# Side-chain replacements in a nanobody against a RelE/ParE family toxin

The target is a type II toxin-antitoxin system RelE/ParE family toxin from Oscillospiraceae.

Target sequence: MYKLKITPAAAGDLAEISAYISMQLHNPQAARRIAKNITHDLRLLQQNPHLGFSVSSKIGRETNLRALLSGNYFLFYCVENETIQISRILDGRQDYLRVLFRTEEEK

Starting nanobody, numbered sequentially along the chain: QVQLVESGGGSVQAGGSLRLSCVASGDIDSIATMGWFRQAPGKEREGVAALLRDFEFTYYADSVKGRFTVSLDNAKNTVYLQMNSLKPEDTALYYCAAGEFYTSRYLRAEGYNYWGQGTQVTVSA

Computed backbone of the complex, before any changes:
Amino acid sequence: MYKLKITPAAAGDLAEISAYISMQLHNPQAARRIAKNITHDLRLLQQNPHLGFSVSSKIGRETNLRALLSGNYFLFYCVENETIQISRILDGRQDYLRVLFRTEEEK
Amino acid sequence: QVQLVESGGGSVQAGGSLRLSCVASGDIDSIATMGWFRQAPGKEREGVAALLRDFEFTYYADSVKGRFTVSLDNAKNTVYLQMNSLKPEDTALYYCAAGEFYTSRYLRAEGYNYWGQGTQVTVSA
Repeated sequence: MYKLKITPAAAGDLAEISAYISMQLHNPQAARRIAKNITHDLRLLQQNPHLGFSVSSKIGRETNLRALLSGNYFLFYCVENETIQISRILDGRQDYLRVLFRTEEEK
Repeated sequence: QVQLVESGGGSVQAGGSLRLSCVASGDIDSIATMGWFRQAPGKEREGVAALLRDFEFTYYADSVKGRFTVSLDNAKNTVYLQMNSLKPEDTALYYCAAGEFYTSRYLRAEGYNYWGQGTQVTVSA
């Protein structure tokens, strides 16, 4: 079974999602449920890292980035050395490609 | 509801090692983060180490980096704090804590919903 790591950026994404739902929307039960759904789907990746799709096929350029849709969220990850590294967790209804590659273009 | 029970505290000479254990029971699936805090007499409680339950991710206070290691055994629902190269200033009551929500403030008590009763660590010169 693959190890499941998370970048500081992706851990921050989870924290923002959790805080928004629990505090801004006043719905701590939904925040817990969404976090559980995300971690459940990440455990499926531990058993089968290829469940997601290659981001290369979506953007037409080479990248090691893969994505899996979990509810309304894309789980962006890479697979290397029997490890799954979660890179970002982003709302699929936003322009997530811009957020993923923002540093490269915006400053 | 989550219950946390610490063990492994005791007295040790400076330079020594101790391993603390914290067994979680109850609604384990609700836990996102786990951490260790400590409080010395006359001081404010401070965060020592934290991890995310479902990820290989750990975070440490600067004062303990390189000396302390936090780890998790998911099969036993047990978090550990391995403390090496102990110093007299590490003397404190050590608390295990668990949080239901992800936070980027890993060493802040506000992110944690459940607390153990603490286990005493005493490091003599």

All structures and binding outcomes here are computed predictions, and none is measured experimentally.

## Step 1: F55L, F57I, Y102M

Three aromatic binder residues become aliphatic. In CDR2, Phe55 packs against target Leu4, Ile6, Leu14 and Leu42, and Phe57 against Ile6 and Pro8. In CDR3, Tyr102 meets target Leu14, Ala15 and Ala35.

The combination is likely a large setback, and the starting design remains the reference, meaning the best design so far. No reliable complex is predicted. The new side chains are still nonpolar, which suggests that ring shape matters at one or more of these sites.

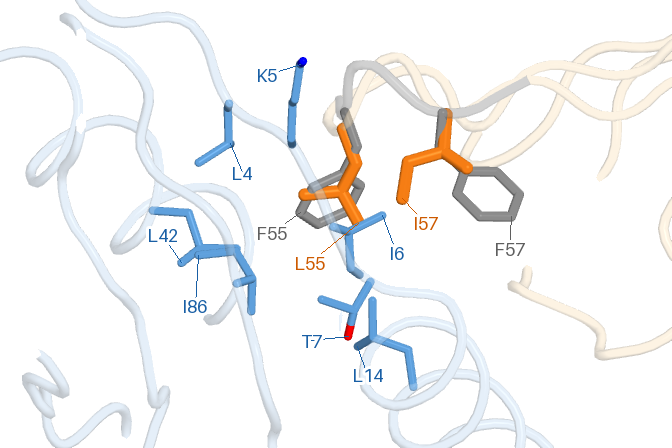
F55L and F57I overlaid on the earlier pose near target Leu4, Ile6, Leu14 and Leu42, with old side chains gray, new ones orange and target residues blue. Only one of the repeated predictions is pictured each time, with dashes for its possible hydrogen bonds; the discussion ignores those that don't recur across predictions.

## Step 2: D27E, L52F, E100Y

Binder Asp27, in CDR1, has no lasting target contact. Leu52, in CDR2, grazes target Ile6 and Ala11, and Glu100, in CDR3, grazes target Arg32.

Once these replacements are in the sequence, predicted affinity is far lower, and they are dropped. The binder has no well-defined placement. Two added rings may crowd the interface margins, but the cause is unresolved.

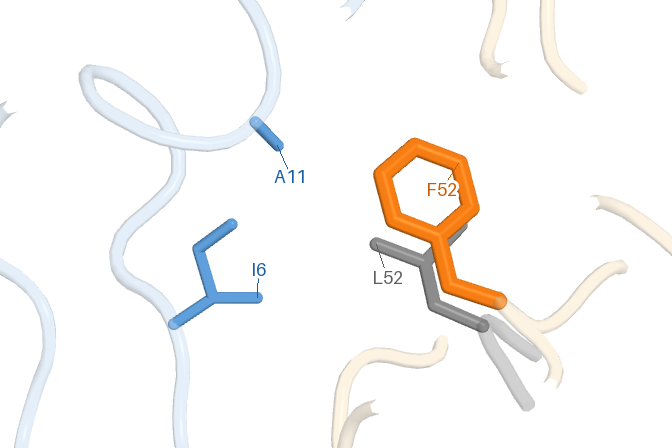
L52F beside target Ile6 and Ala11.

## Step 3: E100G, F101Y

Binder Glu100 lightly touches target Arg32, while its CDR3 neighbor Phe101 rests on target Pro28, Ala31 and Arg32.

For the binder carrying this pair, predicted association is disfavored relative to the reference, which stands. Gly100 still brushes Arg32, but Tyr101 holds no stable contact. The hydroxyl may fit poorly, or glycine may loosen the loop while removing a negative charge near the arginine.

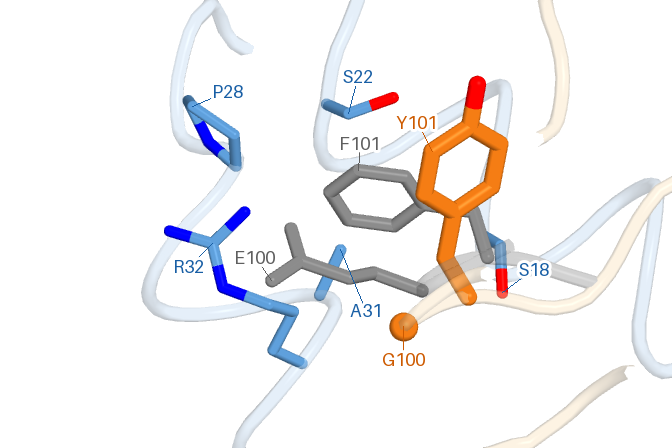
F101Y and E100G near target Pro28, Ala31 and Arg32.

## Step 4: G111K, N113D

Opposite charges enter binder CDR3 at Gly111 and Asn113, neither of which consistently touches the target.

Predicted binding rises with the pair, and this variant becomes the reference. Neither Lys111 nor Asp113 forms a steady target contact at this stage, so the contacts do not explain the gain. An effect on loop conformation is possible.

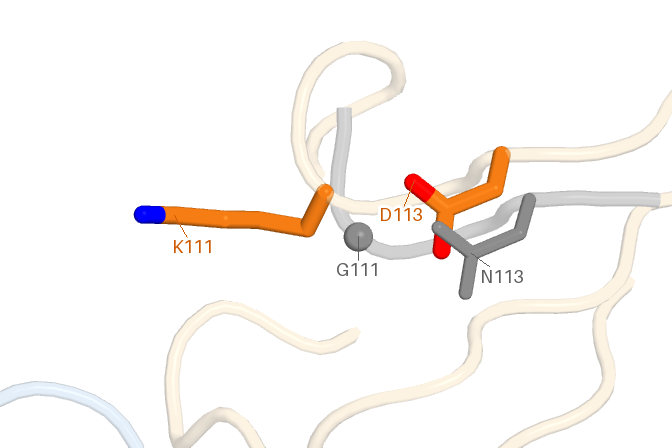
G111K and N113D, with no target residue close enough to draw.

## Step 5: F101L, S104N, Y106G

All three sites lie in binder CDR3. Phe101 covers target Pro28, Ala31 and Arg32, while Ser104 skims Ala15 and Tyr106 skims Ala11.

Against the reference, the set likely loses on binding and is discarded. Leu101 keeps Ala31 and Arg32 but misses Pro28, Asn104 packs against Ala15, and Gly106 has no steady contact. Binder Tyr102 gains a hydrogen bond to target Thr39, while binder Glu56 loses its backbone hydrogen bond to target Leu4. Reduced packing and a more flexible loop may outweigh the gains.

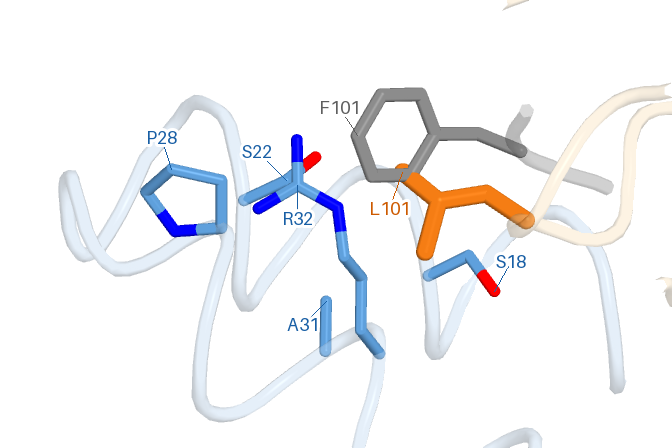
F101L near target Pro28, Ala31 and Arg32.

## Step 6: D54W, F55Y, Y102L

Binder Asp54, in CDR2, contacts target Thr39 and forms a salt bridge with Arg43. Binder Phe55 sits among target Leu4, Ile6, Leu14, Thr39 and Leu42, and binder Tyr102 against Leu14 and Ala35.

This set is likely a major setback and is not kept. The prediction gives no dependable pose. Each replacement has a plausible cost: tryptophan cannot form the salt bridge, tyrosine brings a hydroxyl into a mostly nonpolar site, and leucine removes a ring.

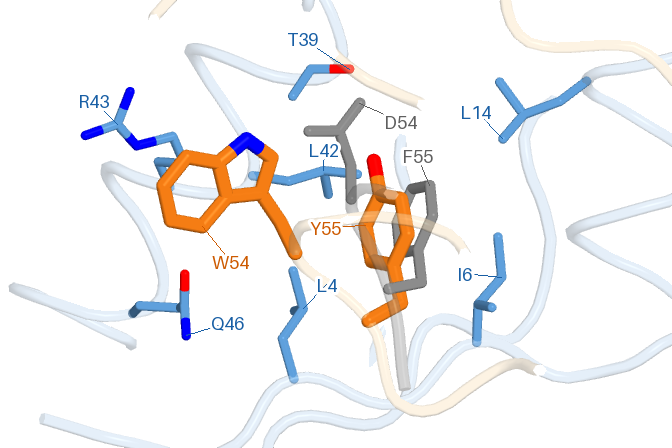
F55Y and D54W near target Leu4, Ile6, Leu14, Leu42 and Arg43.

## Step 7: T33I, F101E

Binder Thr33, in CDR1, makes no persistent target contact. Binder Phe101 lies against target Pro28, Ala31 and Arg32.

With both replacements in place, expected affinity is higher, and the variant becomes the reference. Glu101 forms a salt bridge with target Arg32 and a hydrogen bond to Ser22, while Ile33 has no steady contact. A carboxylate probably suits these polar neighbors better than a phenyl ring does, although an indirect contribution from Ile33 cannot be excluded.

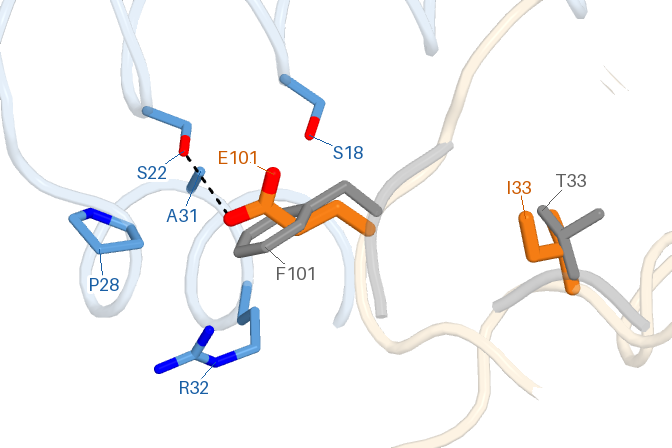
F101E and T33I, shown with target Ser22, Pro28, Ala31 and Arg32.

## Step 8: L52M, F55E

Binder Leu52 makes only marginal contact with target Ile6 and Ala11. Binder Phe55 occupies the site formed by target Leu4, Ile6, Leu14, Thr39 and Leu42.

For this variant, predicted association is strongly disfavored, and the reference is unchanged. No credible binding mode emerges. Glu55 is the likelier cause, because burying a charge among leucine and isoleucine side chains is costly.

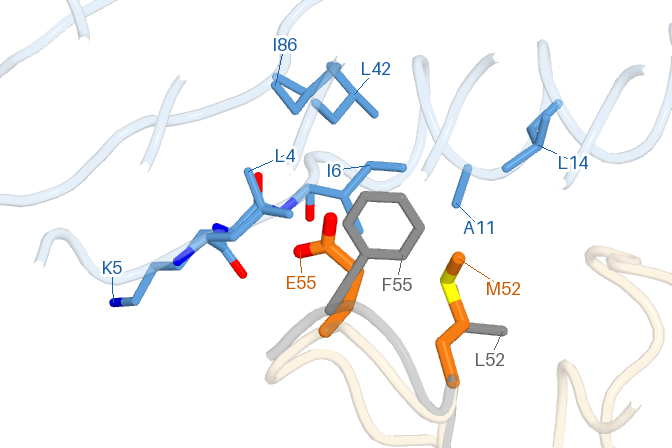
F55E and L52M overlaid on the earlier pose near target Leu4, Ile6, Ala11, Leu14 and Leu42.

## Step 9: R53K, F57Y

In binder CDR2, Arg53 lies close to the similarly charged target Arg43, and Phe57 packs against target Ile6 and Pro8.

Modelled binding drops, and the pair is set aside. Lys53 leaves the positive charge beside Arg43, while Tyr57 retains Ile6 and Pro8 and adds Ala11. These contacts offer no clear reason for the decline.

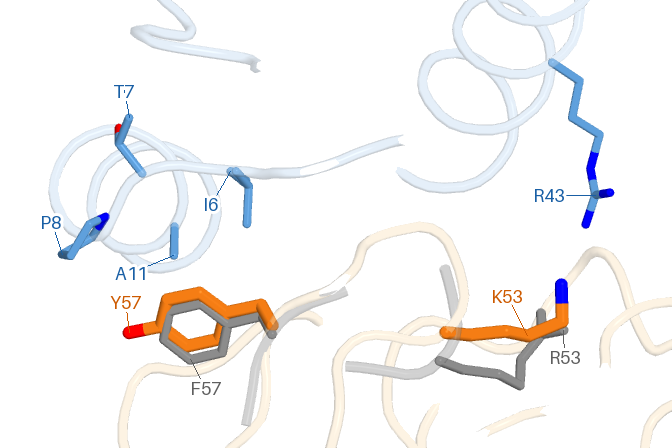
F57Y and R53K near target Ile6, Pro8, Ala11 and Arg43.

## Step 10: Y102F, A109P

Binder Tyr102 packs against target Leu14 and Ala35. Ala109, also in CDR3, has no regular contact with the target.

Against the reference, this pair likely ties on binding and is not adopted. Phe102 keeps both contacts, and Pro109 adds none. The hydroxyl at position 102 appears dispensable, as expected if the ring does the packing.

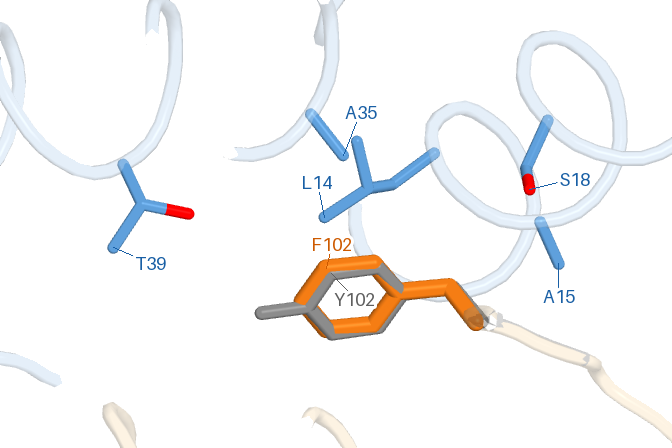
Y102F near target Leu14, Ser18 and Ala35.

## Step 11: A32V, Y102F

Binder Ala32, in CDR1, has no sustained target contact, and binder Tyr102 again starts against target Leu14 and Ala35.

The pair is likely a wash, so the reference stays. Val32 grazes target Ala35 and Thr39, and Phe102 keeps its packing and adds a backbone hydrogen bond to target Ser18. Binder Asp113 gains a salt bridge with target Arg32. However, binder Phe55 trades target Thr39 for Lys5, and binder Phe57 loses Pro8, so gains and losses may cancel.

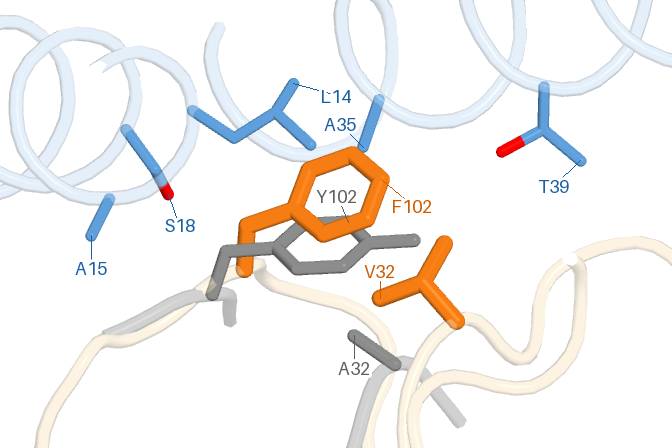
Y102F and A32V near target Leu14, Ser18, Ala35 and Thr39.

## Step 12: A32V, Y102F, Y106P

The preceding pair returns with a third replacement at binder Tyr106, which only brushes target Ala11. In the reference, binder Ala32 has no steady contact and Tyr102 meets target Leu14 and Ala35.

Once all three are in the sequence, predicted affinity is higher, and they enter the reference. Val32 and Phe102 make the same contacts as in step 11, and Pro106 has no steady contact. Binder Asp29 gains a backbone hydrogen bond to target Arg43, and binder Glu101 packs against Ala31. Binder Phe55 gains target Lys5 but loses Leu14 and Thr39, and binder Glu56 loses its backbone bond to Leu4.

Only Y106P separates this variant from step 11, so it accounts for the gain in this background. Proline restricts the backbone and may hold CDR3 in a favorable shape.

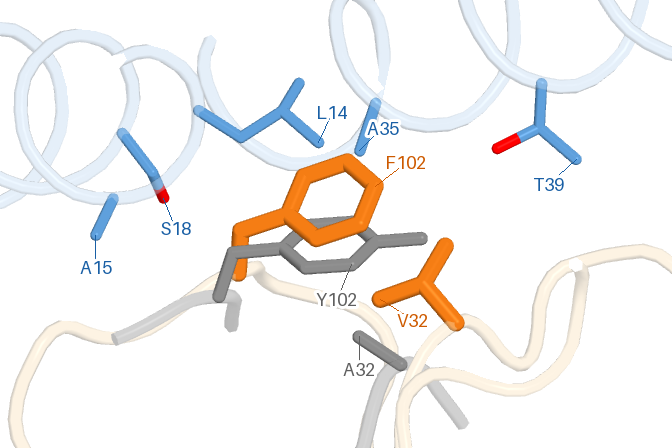
Y102F and A32V beside target Leu14, Ser18, Ala35 and Thr39.

## Step 13: I31L, F55W

Binder Ile31, in CDR1, is in slight contact with target Arg43. Binder Phe55 now packs against target Leu4, Lys5, Ile6 and Leu42.

For the binder carrying these replacements, predicted association is heavily disfavored, and neither is retained. Its position on the target is uncertain. Tryptophan may be too large for a site that accommodates phenylalanine, although I31L is not tested separately.

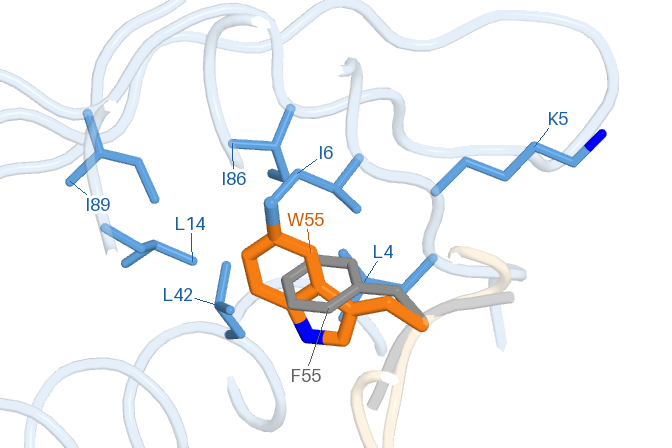
F55W among target Leu4, Lys5, Ile6, Leu14 and Leu42.

## Step 14: E101S, F102L, T103V

Three consecutive binder CDR3 residues change. Glu101 hydrogen-bonds to target Ser22, packs against Ala31 and Arg32, and pairs with the charge of Arg32. Phe102 packs against target Leu14 and Ala35, with a backbone hydrogen bond to Ser18. Thr103 grazes target Ala15.

Computed binding drops sharply, and the reference holds. No trustworthy pose is found. Serine cannot form the salt bridge and leucine lacks the flat ring, so two neighboring anchors probably weaken together.

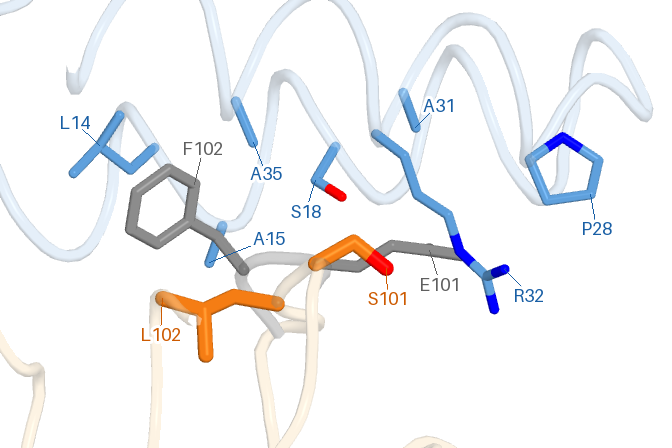
F102L and E101S overlaid on the earlier pose near target Leu14, Ser18, Arg32 and Ala35.

## Step 15: R53H, F102I

Binder Arg53 sits near the positive charge of target Arg43. Binder Phe102 contacts target Leu14 and Ala35 and bonds through the backbone to Ser18.

Against the reference, the pair likely loses on binding by a wide margin and is rejected. The complex is poorly defined. Histidine should ease the charge repulsion, but branched isoleucine may be a poor substitute for the ring at 102. A separate cost of losing Arg53 is also possible.

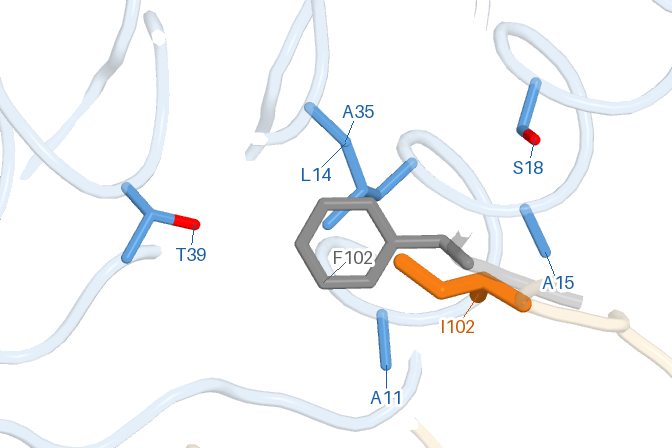
F102I near target Leu14, Ala15, Ser18 and Ala35.

## Step 16: F57Y, F102S

Binder Phe57 lies against target Ile6, Pro8 and Ala11. Binder Phe102 covers target Leu14 and Ala35, with its backbone bond to Ser18.

These replacements are likely a severe setback and are not carried forward. The binder cannot be placed with confidence. Small, polar Ser102 would leave a nonpolar patch uncovered, making it the more probable cause.

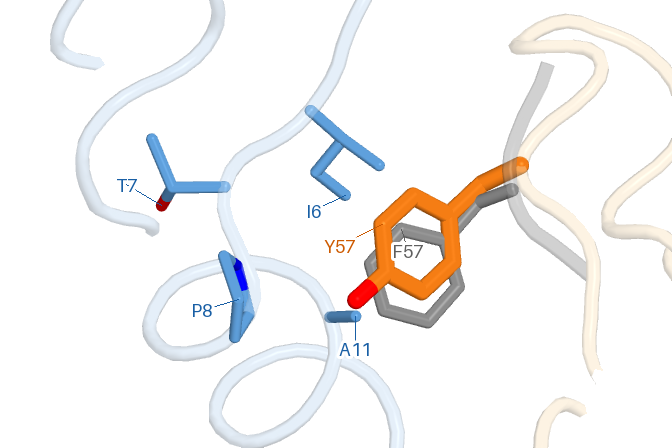
F57Y near target Ile6, Thr7, Pro8 and Ala11.

## Step 17: F57Y, Y59F

A hydroxyl is added at one binder CDR2 position and removed at another. Phe57 packs against target Ile6, Pro8 and Ala11, and Tyr59 just reaches Ala11.

With this pair in the sequence, predicted affinity is essentially unchanged, and the reference is kept. Tyr57 preserves all three contacts, while Phe59 has no steady contact. Position 57 seems to accept either ring. This points toward F102S in step 16 and, less firmly because the background differs, toward R53K in step 9.

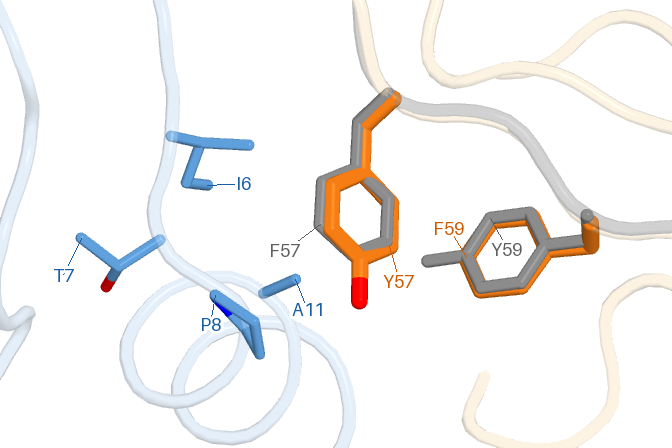
F57Y and Y59F, shown with target Ile6, Pro8 and Ala11.

## Step 18: E100V, F102L, S104W

In binder CDR3, Glu100 now packs against target Arg32, Phe102 engages target Leu14, Ala35 and Ser18, and Ser104 lightly touches Ala15.

For this variant, predicted association is much less favorable than for the reference, which stands. No reliable arrangement is obtained. Losing the ring at 102 again accompanies a large decline, though removing an acid beside Arg32 or adding bulky tryptophan could also contribute.

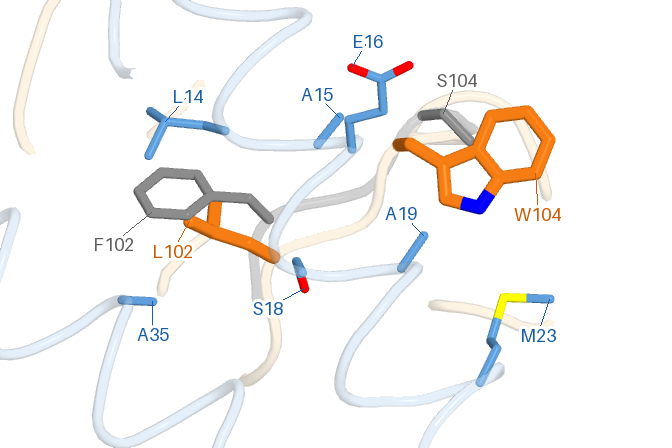
F102L and S104W near target Leu14, Ala15, Ser18, Ala19 and Ala35.

## Step 19: F55V, E101K, K111F

Binder Phe55 contacts target Leu4, Lys5, Ile6 and Leu42. Binder Glu101 packs against target Ala31 and forms the salt bridge with Arg32, and both it and binder Lys111 now hydrogen-bond to target Ser22.

Predicted binding falls steeply, and the set is discarded. No convincing pose remains. Valine probably underfills the nonpolar site, Lys101 would face a like charge at Arg32, and the side chain of Phe111 cannot hydrogen-bond to Ser22.

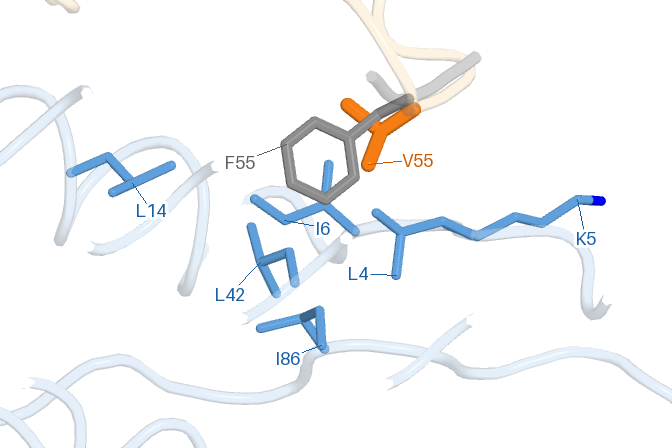
F55V overlaid on the earlier pose near target Leu4, Lys5, Ile6 and Leu42.

## Final design

The best design is the reference from step 12, carrying A32V, T33I, F101E, Y102F, Y106P, G111K and N113D. It is predicted to bind far better than the starting nanobody, with a confidently modelled interface.

Final sequence: QVQLVESGGGSVQAGGSLRLSCVASGDIDSIVIMGWFRQAPGKEREGVAALLRDFEFTYYADSVKGRFTVSLDNAKNTVYLQMNSLKPEDTALYYCAAGEEFTSRPLRAEKYDYWGQGTQVTVSA

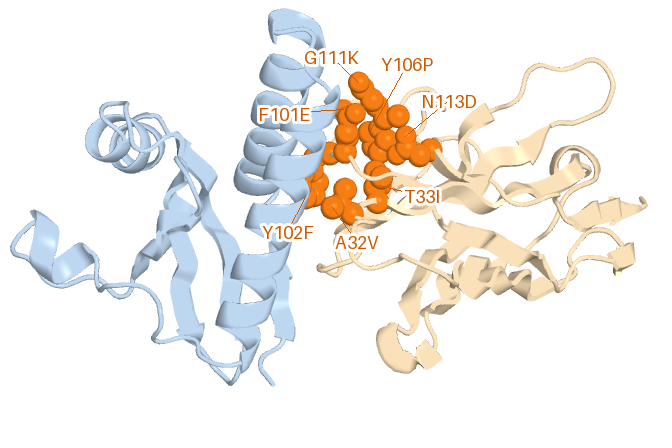
The whole final complex, with the target pale blue, the binder pale orange and side chains that differ from the start as orange spheres.

## What the predictions favor

The predictions favor three aromatic binder residues against the target's nonpolar surface. Position 55 suits phenylalanine, packed against target Leu4, Lys5, Ile6 and Leu42. Position 57 accepts phenylalanine or tyrosine over target Ile6, Pro8 and Ala11, and position 102 accepts either ring against Leu14 and Ala35.

Around this core, acidic binder side chains are favored opposite the target's arginines: Asp54 at Arg43, and Glu101 and Asp113 at Arg32, where binder Glu100 also packs. Binder Glu101 and Lys111 supply hydrogen bonds to target Ser22. Proline is favored at binder position 106 alongside Val32 and Phe102, possibly through loop shape.

The main changes to avoid are replacing binder Phe55 and removing the ring at 102. Every such variant is predicted to bind far worse, although each also carries other replacements. The predictions likewise give no support for removing the binder's acids near target Arg32 and Arg43, or for exchanging binder Arg53 for lysine or histidine, despite the like charge beside it.